Antibody mutations against a Xanthomonas TIR domain-containing protein

The target, a TIR domain-containing protein from Xanthomonas: MTKKRAFISFDYHHDEGAKTMLAGQAKLPDSPFDFKDNSVDEHLTGDWQEKVKRRMDNVDVVIVLCGQHTHTAMGVAAELRIAKEKNKPYFLLAAYSDKTCTKPTSASETDKLYNWTWDNLKILIGGGR

The starting antibody Fv, with heavy and light chains each numbered sequentially: VH: DVQLVESGGGLVQPGGSRKLSCAASGFTFSSYYMHWVRQAPEKGLEWVAYIDPGSNMKYYADTVKGRFTISRDNPKNTLFLQMTSLRSEDTAMYYCARAEFGEKGSVLHMDVWGAGTTVTVSS VL: DIQLTQSPASLAVSLGQRVTISCRASESVTLERSKFLQWYQQKPGQPPKLLIYAASKLQSGVPARFSGSGSGTDFSLNIHPVEEDDIAMYFCQQTFIPLATFGGGTKLEIK

The two are predicted to dock like this:
């Protein structure tokens, strides 16, 4: 199975630990994805947005890692909006199994927040929804 | 006070099975990653397995994969290690350990350990 | 898997001296500025105790004479001044890859 190249969108100020764990999982031999790129610090200039668009051209899927404060993370909201504009496959993944996780403001009501399990990662990376 | 207490060790024959328990107290058990780590007599530490708070992610060392199963019962504050097809090289002191995750600088470091329980695999 | 090589395997020093224990990883355990390298102390007959996490962060309750440094593949634990209470095994550990691994250990004795 060819690994999918992933962009990890995450709340830089609160969820770096979770992003790092997910990036480490990409290195496992049976991982369905390769870690390719991730969120930059929030920077709402046009230059920043063009950098994100270019980074997304080099990935097959966007993983939106949702923590407790993701509904306030303007960078994540912008990254998801860009992924939608570029018609990139994406999914929302709950960063914590024991905490209430929130969606970015650019998520629609129909965007599901999936539990972070190995089975879900394999299905979601493969395009299942 | 934060405490981890392992139990269920003892003498077992090769090919046998044993289930270890780790009772946790003094902290919110359901919020922590948990590990099993073992140490053979006169040897170093070998990581065995870990499990996330919700039992969504479980990982095993290659030496035990397929033979050992990590699980937890959060309402009972208890971590388990089900061991099957035991071999002489599984003889060790087995520790459970609590791990930090999620906060800045929290990278699954094992900040609280139990005293351990010994498993001896001998014919 | 990431292999961790500790050196020396053992050493004996006088009270008050400086000890440096090395840990080398087969692959980088650093992502940007985050370092996934811990140090544990294990006294005879006791379980391991966390000393240092994230390469250089001192665990609560650990004396300031312990310090850690390094990045990438090369890390060190420093003990100065060495006290009698420091007689123990010392282990490094990586947690960058979910398959956590420990170094082989370093035995510290006092002359």
């Amino acid at each position: 199975m060819t690994k999918k190249r992933a962009f990890i969108s995450f709340d830089y100020h609160h969820d770096e630990g979770a992003k790092t764990m997910l990036a480490g999982q990409a290195k496992l031999p049976d991982s369905p994805f390769d870690f390719k790129d991730n969120s930059v610090d929030e920077h709402l200039t046009g230059d920043w947005q063009e950098k994100v668009k270019r980074r997304m051209d080099n990935v097959d899927v966007v993983i939106v890692l949702c923590g407790q404060h993701t509904h306030t993370a303007m960078g994540v909201a912008a990254e998801l909006r860009i992924a939608k504009e570029k018609n990139k496959p994406y999914f929302l993944l709950a960063a914590y199994s024991d905490k209430t996780c929130t969606k970015p403001t650019s998520a629609s009501e129909t965007d599901k927040l999936y539990n972070w399990t190995w089975d879900n990662l394999k299905i979601l990376i493969g395009g299942g929804r | 006070d934060v405490q981890l207490v392992e139990s269920g060790g003892g003498l077992v024959q090769p090919g046998g099975s044993r289930k270890l328990s780790c009772a946790a107290s003094g902290f919110t058990f359901s919020s922590y990653y948990m590990h099993w780590v073992r140490q053979a007599p006169e040897k170093g530490l070998e990581w065995v397995a870990y499990i996330d708070p919700g039992s969504n992610m479980k990982y095993y060392a290659d030496t035990v994969k397929g033979r050992f199963t990590i699980s937890r019962d959060n309402p009972k504050n208890t971590l388990f290690l089900q061991m099957t097809s035991l071999r002489s090289e599984d003889t060790a002191m087995y520790y459970c350990a609590r791990a930090e995750f999620g906060e800045k600088g929290s990278v699954l470091h094992m900040d609280v350990w139990g005293a351990g329980t010994t498993v001896t695999v001998s014919s | 898997d990431i292999q961790l090589t500790q050196s020396p395997a053992s050493l004996a020093v006088s009270l008050g001296q400086r000890v440096t224990i090395s840990c080398r990883a087969s692959e980088s355990v650093t992502l940007e500025r985050s370092k996934f390298l811990q140090w544990y102390q294990q006294k005879p007959g006791q379980p391991p105790k966390l000393l240092i996490y994230a390469a250089s962060k001192l665990q609560s309750g650990v004396p300031a004479r312990f310090s850690g440094s390094g990045s990438g593949t090369d890390f060190s634990l420093n003990i100065h001044p060495v006290e009698e209470d420091d007689i123990a095994m010392y282990f490094c550990q990586q947690t960058f890859i979910p398959l956590a691994t420990f170094g082989g250990g370093t035995k510290l004795e006092i002359k």

All structures and binding effects described here are computer predictions, not laboratory measurements.

1. Q: What do light Phe36→Leu and light Ala100→Phe do together? A: The predicted effect is strongly positive, and this becomes the working design. Light Leu36 in CDR-L1 rests against target Thr20, as the phenylalanine did, while light position 100 in CDR-L3 has no stable contact before or after. Light Leu31 now reaches target Phe35, and light Glu32 and Ser34 gain hydrogen bonds to target Asn38 and Glu16, respectively, although heavy Tyr59 loses target Gln25. CDR-L1 may be seated better, but neither mutation can be credited alone.

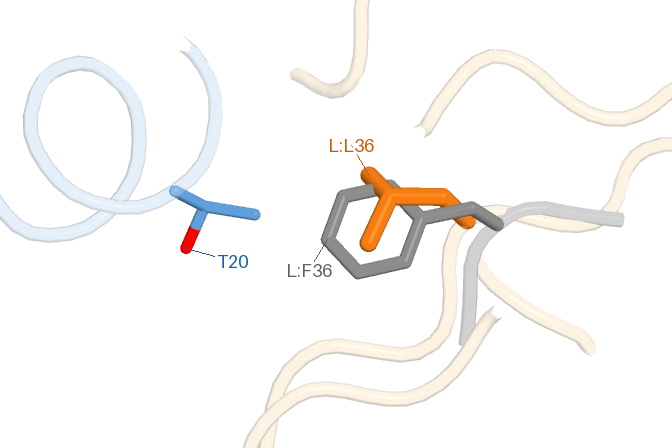
Light Phe36→Leu beside target Thr20, with the old side chain gray, the new one orange and the target blue. Throughout, dashed lines are the polar contacts of just the one model drawn; some don't hold up in repeat predictions, and the text doesn't count them.

2. Q: How does heavy Tyr33→Thr in CDR-H1 fare? A: It ranks about the same and is not kept. The shorter side chain loses contact with target Met21, but heavy Tyr50 and Tyr59 now pack against that methionine, which may compensate.

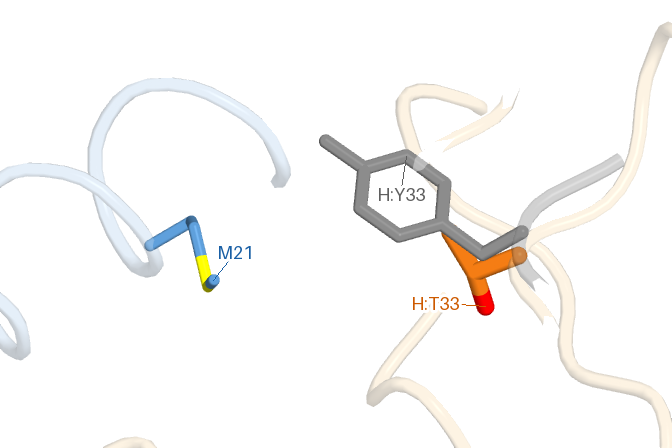
Heavy Tyr33→Thr with target Met21.

3. Q: What follows from heavy His109→Ala in CDR-H3? A: The variant is predicted to bind better and becomes the working design. Neither side chain has a lasting contact with the target, and light Leu31 loses target Phe35, so the contacts do not explain the gain.

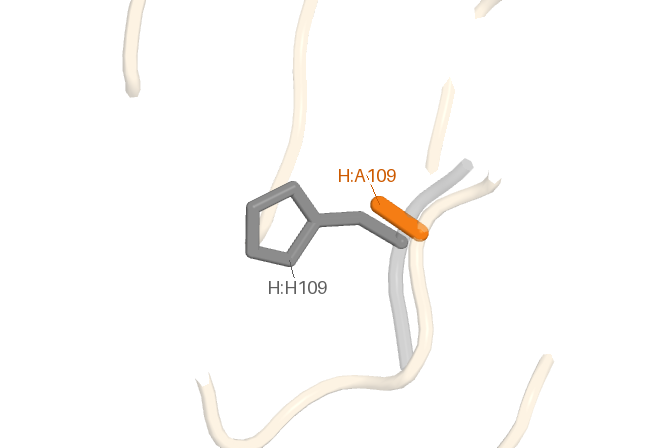
Heavy His109→Ala, with no target residue close enough to draw.

4. Q: What happens with heavy Glu103→Ile and light Arg33→Phe? A: The pair ranks far lower and is dropped. Heavy Glu103 in CDR-H3 lies against target His14 and hydrogen-bonds to target His69, whereas isoleucine only grazes the former. Light Arg33 in CDR-L1 forms a salt bridge with target Glu16 and hydrogen bonds with target Tyr12, all lost with phenylalanine. Hydrophobic groups probably suit this polar patch poorly, though the round cannot separate the mutations.

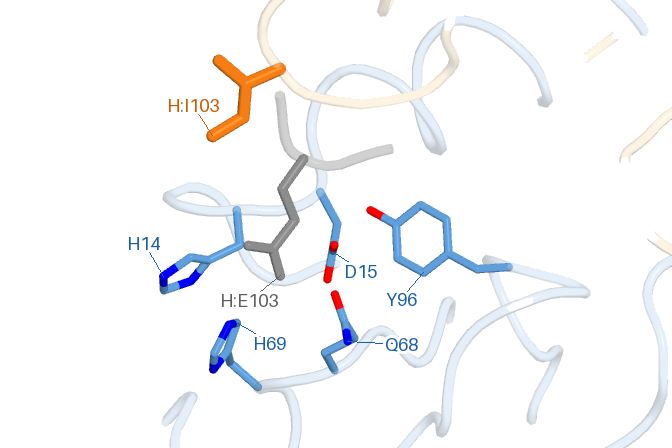
Heavy Glu103→Ile with target His14, Asp15 and His69.

5. Q: How do heavy Tyr59→Asp, heavy Leu108→Glu and light Leu31→Tyr compare with the working design? A: Their predicted effect is negative, so none is kept. Light Tyr31 adds contacts with target Lys19 and Ala23. However, heavy position 59 in CDR-H2 gives up a hydrogen bond to target Gln25, present again in the working design, and most of its contact with target Leu28. Heavy Glu108 in CDR-H3 scarcely reaches target Met21, which leucine packed against. Placing charges near these nonpolar residues may outweigh the added contacts.

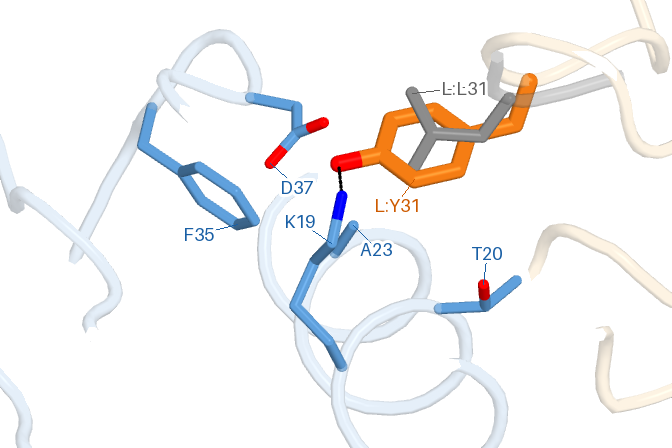
Light Leu31→Tyr with target Lys19, Thr20, Ala23 and Phe35.

6. Q: What comes of heavy Tyr59→Thr, light Thr30→Ser and light Leu31→Phe? A: The variant ranks higher, and all three mutations enter the working design. Where leucine met only target Thr20, light Phe31 covers Lys19, Thr20 and Ala23 on a target helix and Phe35 on a target strand. Heavy Thr59 trades contacts with target Gln25 and Leu28 for a hydrogen bond to target Trp118. Light position 30 has no stable contact either way. The ring's broader packing is a plausible cause, but this round does not isolate it.

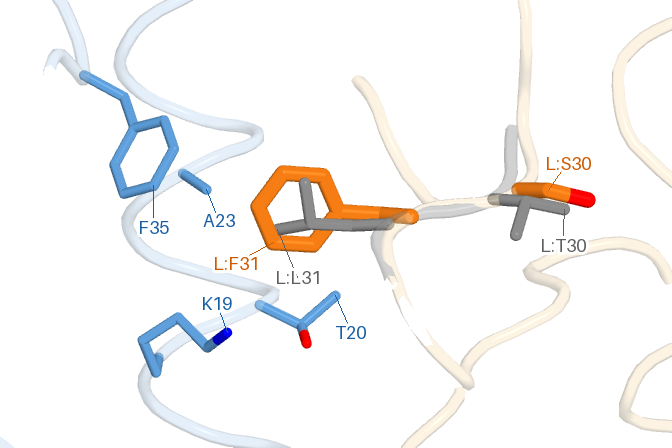
Light Leu31→Phe and Thr30→Ser with target Lys19, Thr20, Ala23 and Phe35.

7. Q: What do heavy Tyr50→Phe, heavy Pro53→Asn and light Phe31→Tyr do? A: The variant is predicted to bind far worse and is set aside. The antibody shifts on the target, and light Tyr31 keeps none of the phenylalanine's packing. In CDR-H2, heavy position 53 leaves target Asp98, and heavy position 50 loses its faint contact with target Met21 and Gln25. The added hydroxyl may fit poorly, or the proline may have shaped its loop.

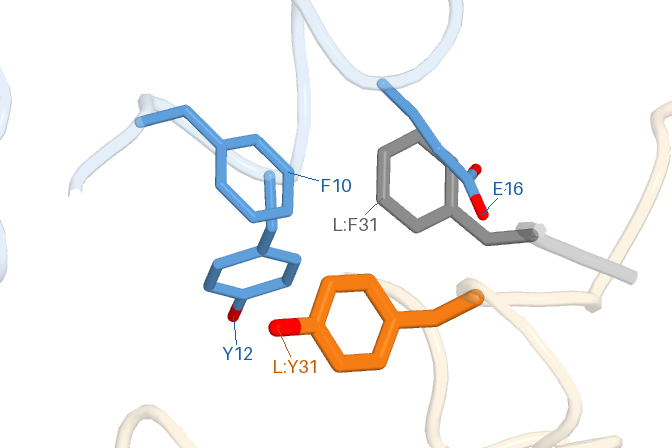
Light Phe31→Tyr with target Phe10, Tyr12 and Glu16, the earlier binder overlaid on the variant.

8. Q: What is the effect of light Phe96→Ser in CDR-L3? A: The predicted effect is strongly negative, so phenylalanine stays. Its ring lies along the target helix over Thr20, Ala23, Gly24 and Lys27, while serine only brushes the last two. Alanine and glycine leave room on a helix surface, which a broad ring probably fills far better than a small polar group.

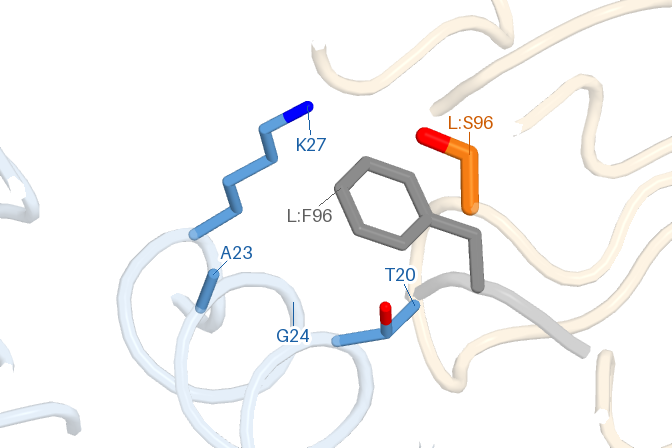
Light Phe96→Ser with target Thr20, Ala23, Gly24 and Lys27.

9. Q: How do light Phe96→His and light Pro98→Tyr fare? A: They rank far lower and are discarded. In the working design, light Pro98 sits against target Gly24, Gln25 and Leu28, next to the patch under light Phe96. The variant cannot be placed reliably, so its contacts are unknown. A more polar ring and a bulky replacement for proline could each disturb this fit.

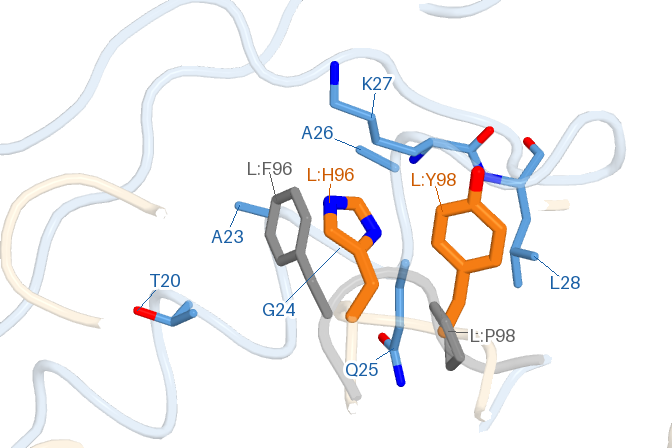
Light Phe96→His and Pro98→Tyr overlaid on the earlier complex, with target Thr20, Gly24, Lys27 and Leu28.

10. Q: What happens with heavy Phe101→Gly in CDR-H3? A: Predicted binding is essentially unchanged, and the working design stands. The ring contacts target Gly17, Ala18, Met21 and Tyr96, and glycine replaces none of this. Heavy Glu103 also leaves target His14, while heavy Asn56 gains target Ser97. The contacts do not readily explain why so much packing is dispensable.

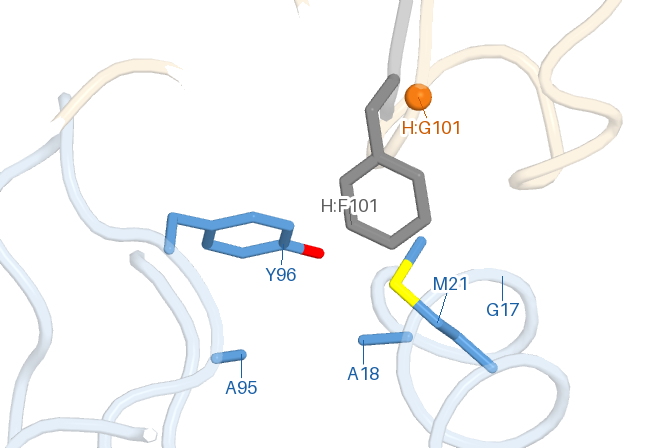
Heavy Phe101→Gly with target Gly17, Ala18, Met21 and Tyr96.

11. Q: What follows from heavy Phe101→Asp with light Ile97→Gln? A: The variant is predicted to bind much worse and is not kept. Its placement is too uncertain to read contacts. Since glycine is tolerated at heavy position 101, losing the ring is unlikely to be the whole cause. A charge facing that largely nonpolar patch may be costly, as may replacing light Ile97, which leans on target Lys27 from CDR-L3.

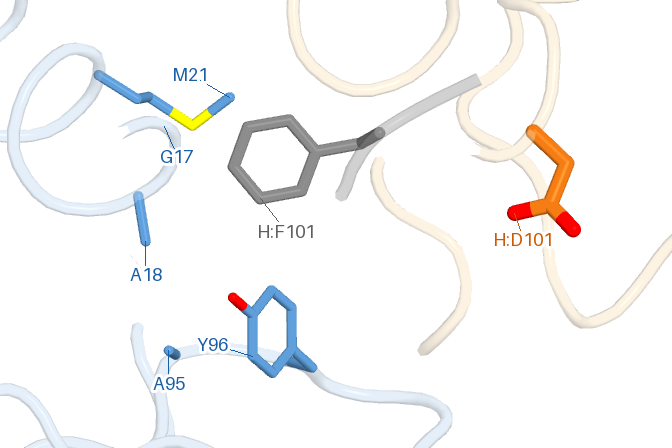
Heavy Phe101→Asp overlaid on the earlier complex, with target Gly17, Ala18, Met21 and Tyr96.

12. Q: What do heavy Phe101→Pro and light Arg33→Tyr do together? A: Their predicted effect is strongly negative, and both are dropped. The antibody moves, heavy Pro101 holds none of the ring's contacts, and light Tyr33 only skims target Glu16, arginine's salt-bridge partner. The lost charge pair would fit round 4, although proline might also distort CDR-H3.

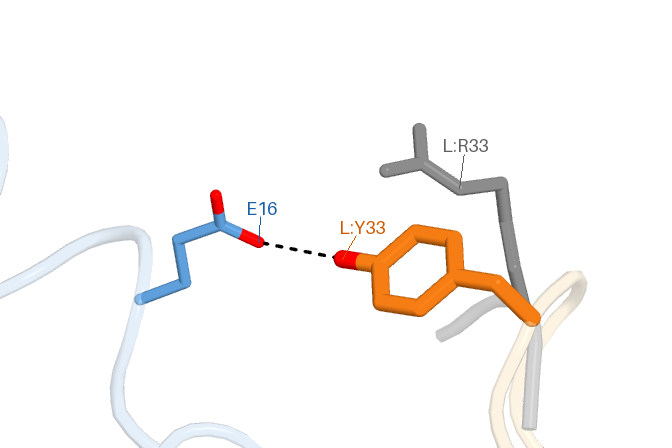
Light Arg33→Tyr with target Glu16, the earlier binder overlaid on the variant.

13. Q: Where do heavy Asn56→Thr and light Pro98→Ser rank? A: They rank far below the working design, which stays. The antibody is repositioned, with heavy position 56 in CDR-H2 leaving target Asn115 and Thr117 for a glancing contact with target Asn38. Light Ser98 loses the proline's packing around target Gly24, Gln25 and Leu28. Either original residue could be helping to set the orientation.

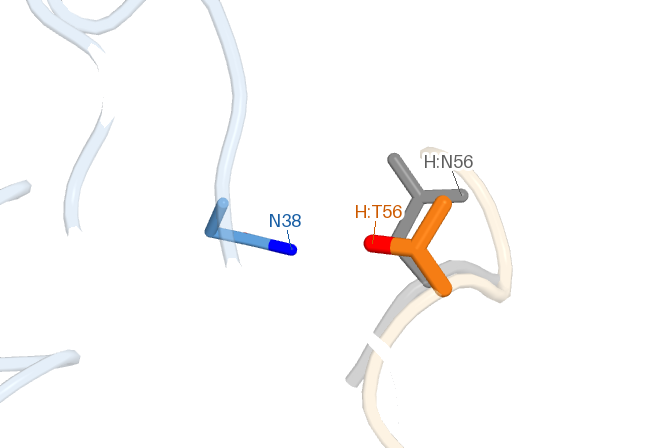
Heavy Asn56→Thr with target Asn38, the earlier binder overlaid on the variant.

14. Q: What comes of light Glu32→Tyr, light Phe96→His and light Pro98→Arg? A: Predicted binding is far worse, so none is carried forward. No dependable arrangement of the complex emerges. Light Glu32, though near the like-charged target Glu16, has a salt bridge with target Lys19 that tyrosine cannot form. The other mutations alter the helix-facing residues changed in round 9, and arginine might be repelled by target Lys27.

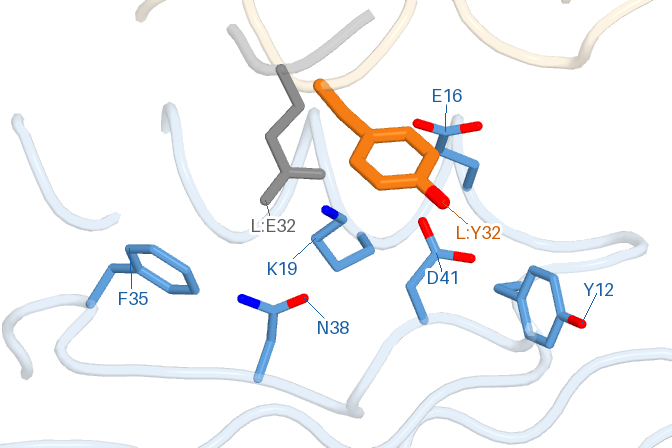
Light Glu32→Tyr overlaid on the earlier complex, with target Glu16, Lys19 and Asn38.

15. Q: How does heavy Asp52→Tyr in CDR-H2 fare? A: It ranks far lower, so aspartate stays. Tyrosine gives up a hydrogen bond to target Ser97, forms one to target Gln25 and packs against target Met21 and Trp116. Meanwhile heavy Asn56, Thr59 and Glu103 lose target Asn115, Trp118 and His14, respectively. The large ring may win its contacts by displacing its neighbours.

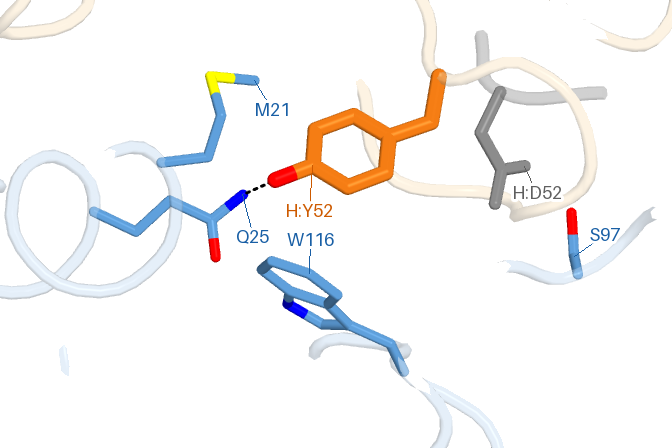
Heavy Asp52→Tyr with target Met21, Gln25, Ser97 and Trp116.

16. Q: What happens with heavy Ser30→Gly and light Ile97→Tyr? A: The predicted effect is roughly neutral, and neither is adopted. Heavy position 30 in CDR-H1 grazes target Asp98 either way. Light Tyr97 keeps target Lys27 and adds target Leu28, and light Glu27 gains a salt bridge to that lysine. Heavy Thr59 loses its hydrogen bond to target Trp118, so gains and losses may cancel.

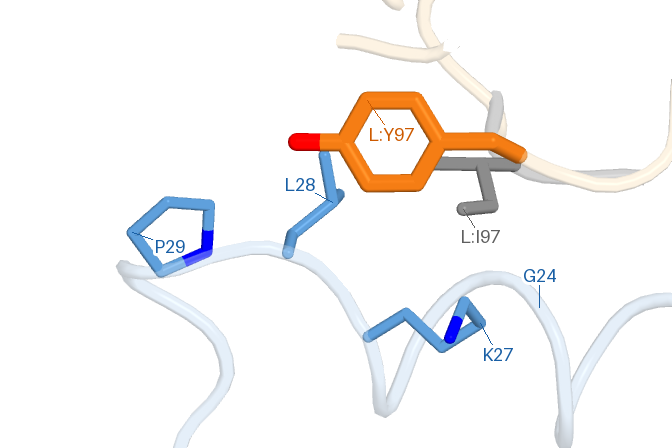
Light Ile97→Tyr with target Gly24, Lys27, Leu28 and Pro29.

17. Q: What is the effect of light Phe31→Ser? A: The variant is predicted to bind far worse and is not kept. It has no reliable position on the target. Serine is probably too small to span target Lys19, Thr20, Ala23 and Phe35 as the ring does, and this single mutation supports the importance of that packing.

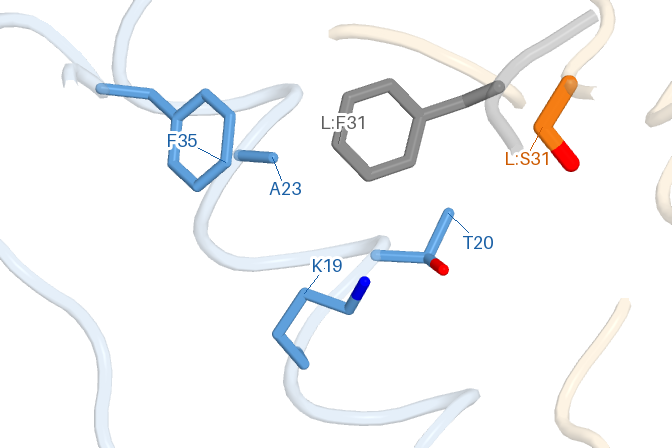
Light Phe31→Ser overlaid on the earlier complex, with target Lys19, Thr20, Ala23 and Phe35.

The best design overall is the working design from round 6, which is predicted to bind far better than the start. It carries heavy Tyr59→Thr and His109→Ala, with light Thr30→Ser, Leu31→Phe, Phe36→Leu and Ala100→Phe.

Its sequence: VH: DVQLVESGGGLVQPGGSRKLSCAASGFTFSSYYMHWVRQAPEKGLEWVAYIDPGSNMKTYADTVKGRFTISRDNPKNTLFLQMTSLRSEDTAMYYCARAEFGEKGSVLAMDVWGAGTTVTVSS VL: DIQLTQSPASLAVSLGQRVTISCRASESVSFERSKLLQWYQQKPGQPPKLLIYAASKLQSGVPARFSGSGSGTDFSLNIHPVEEDDIAMYFCQQTFIPLFTFGGGTKLEIK

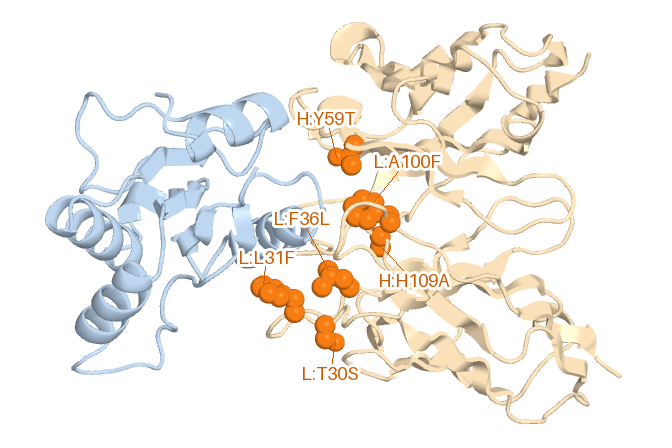
The whole final complex, with the target pale blue, the binder pale orange and side chains that differ from the start as orange spheres.

Against this target, the predictions favor broad nonpolar packing on the helix around target Thr20, Ala23 and Gly24. Light Phe31 and Phe96 have the clearest support, since serine at either alone ranks far lower. They also favor a compact side chain at heavy position 52, where aspartate hydrogen-bonds to target Ser97 and tyrosine ranks far lower despite its new contacts.

With less certainty, because the mutations came in groups, the predictions favor light Pro98 against target Gly24, Gln25 and Leu28, a positive light Arg33 facing target Glu16, and light Leu36 together with light Phe100. Alanine is preferred to histidine at heavy position 109 without any stable target contact, whereas the rings of heavy Tyr33 and Phe101 each contact the target yet appear dispensable. The predictions argue against shrinking light Phe31 or Phe96, crowding heavy position 52 and, more tentatively, swapping light Arg33 for an aromatic residue or placing acidic groups against target Met21 and Leu28.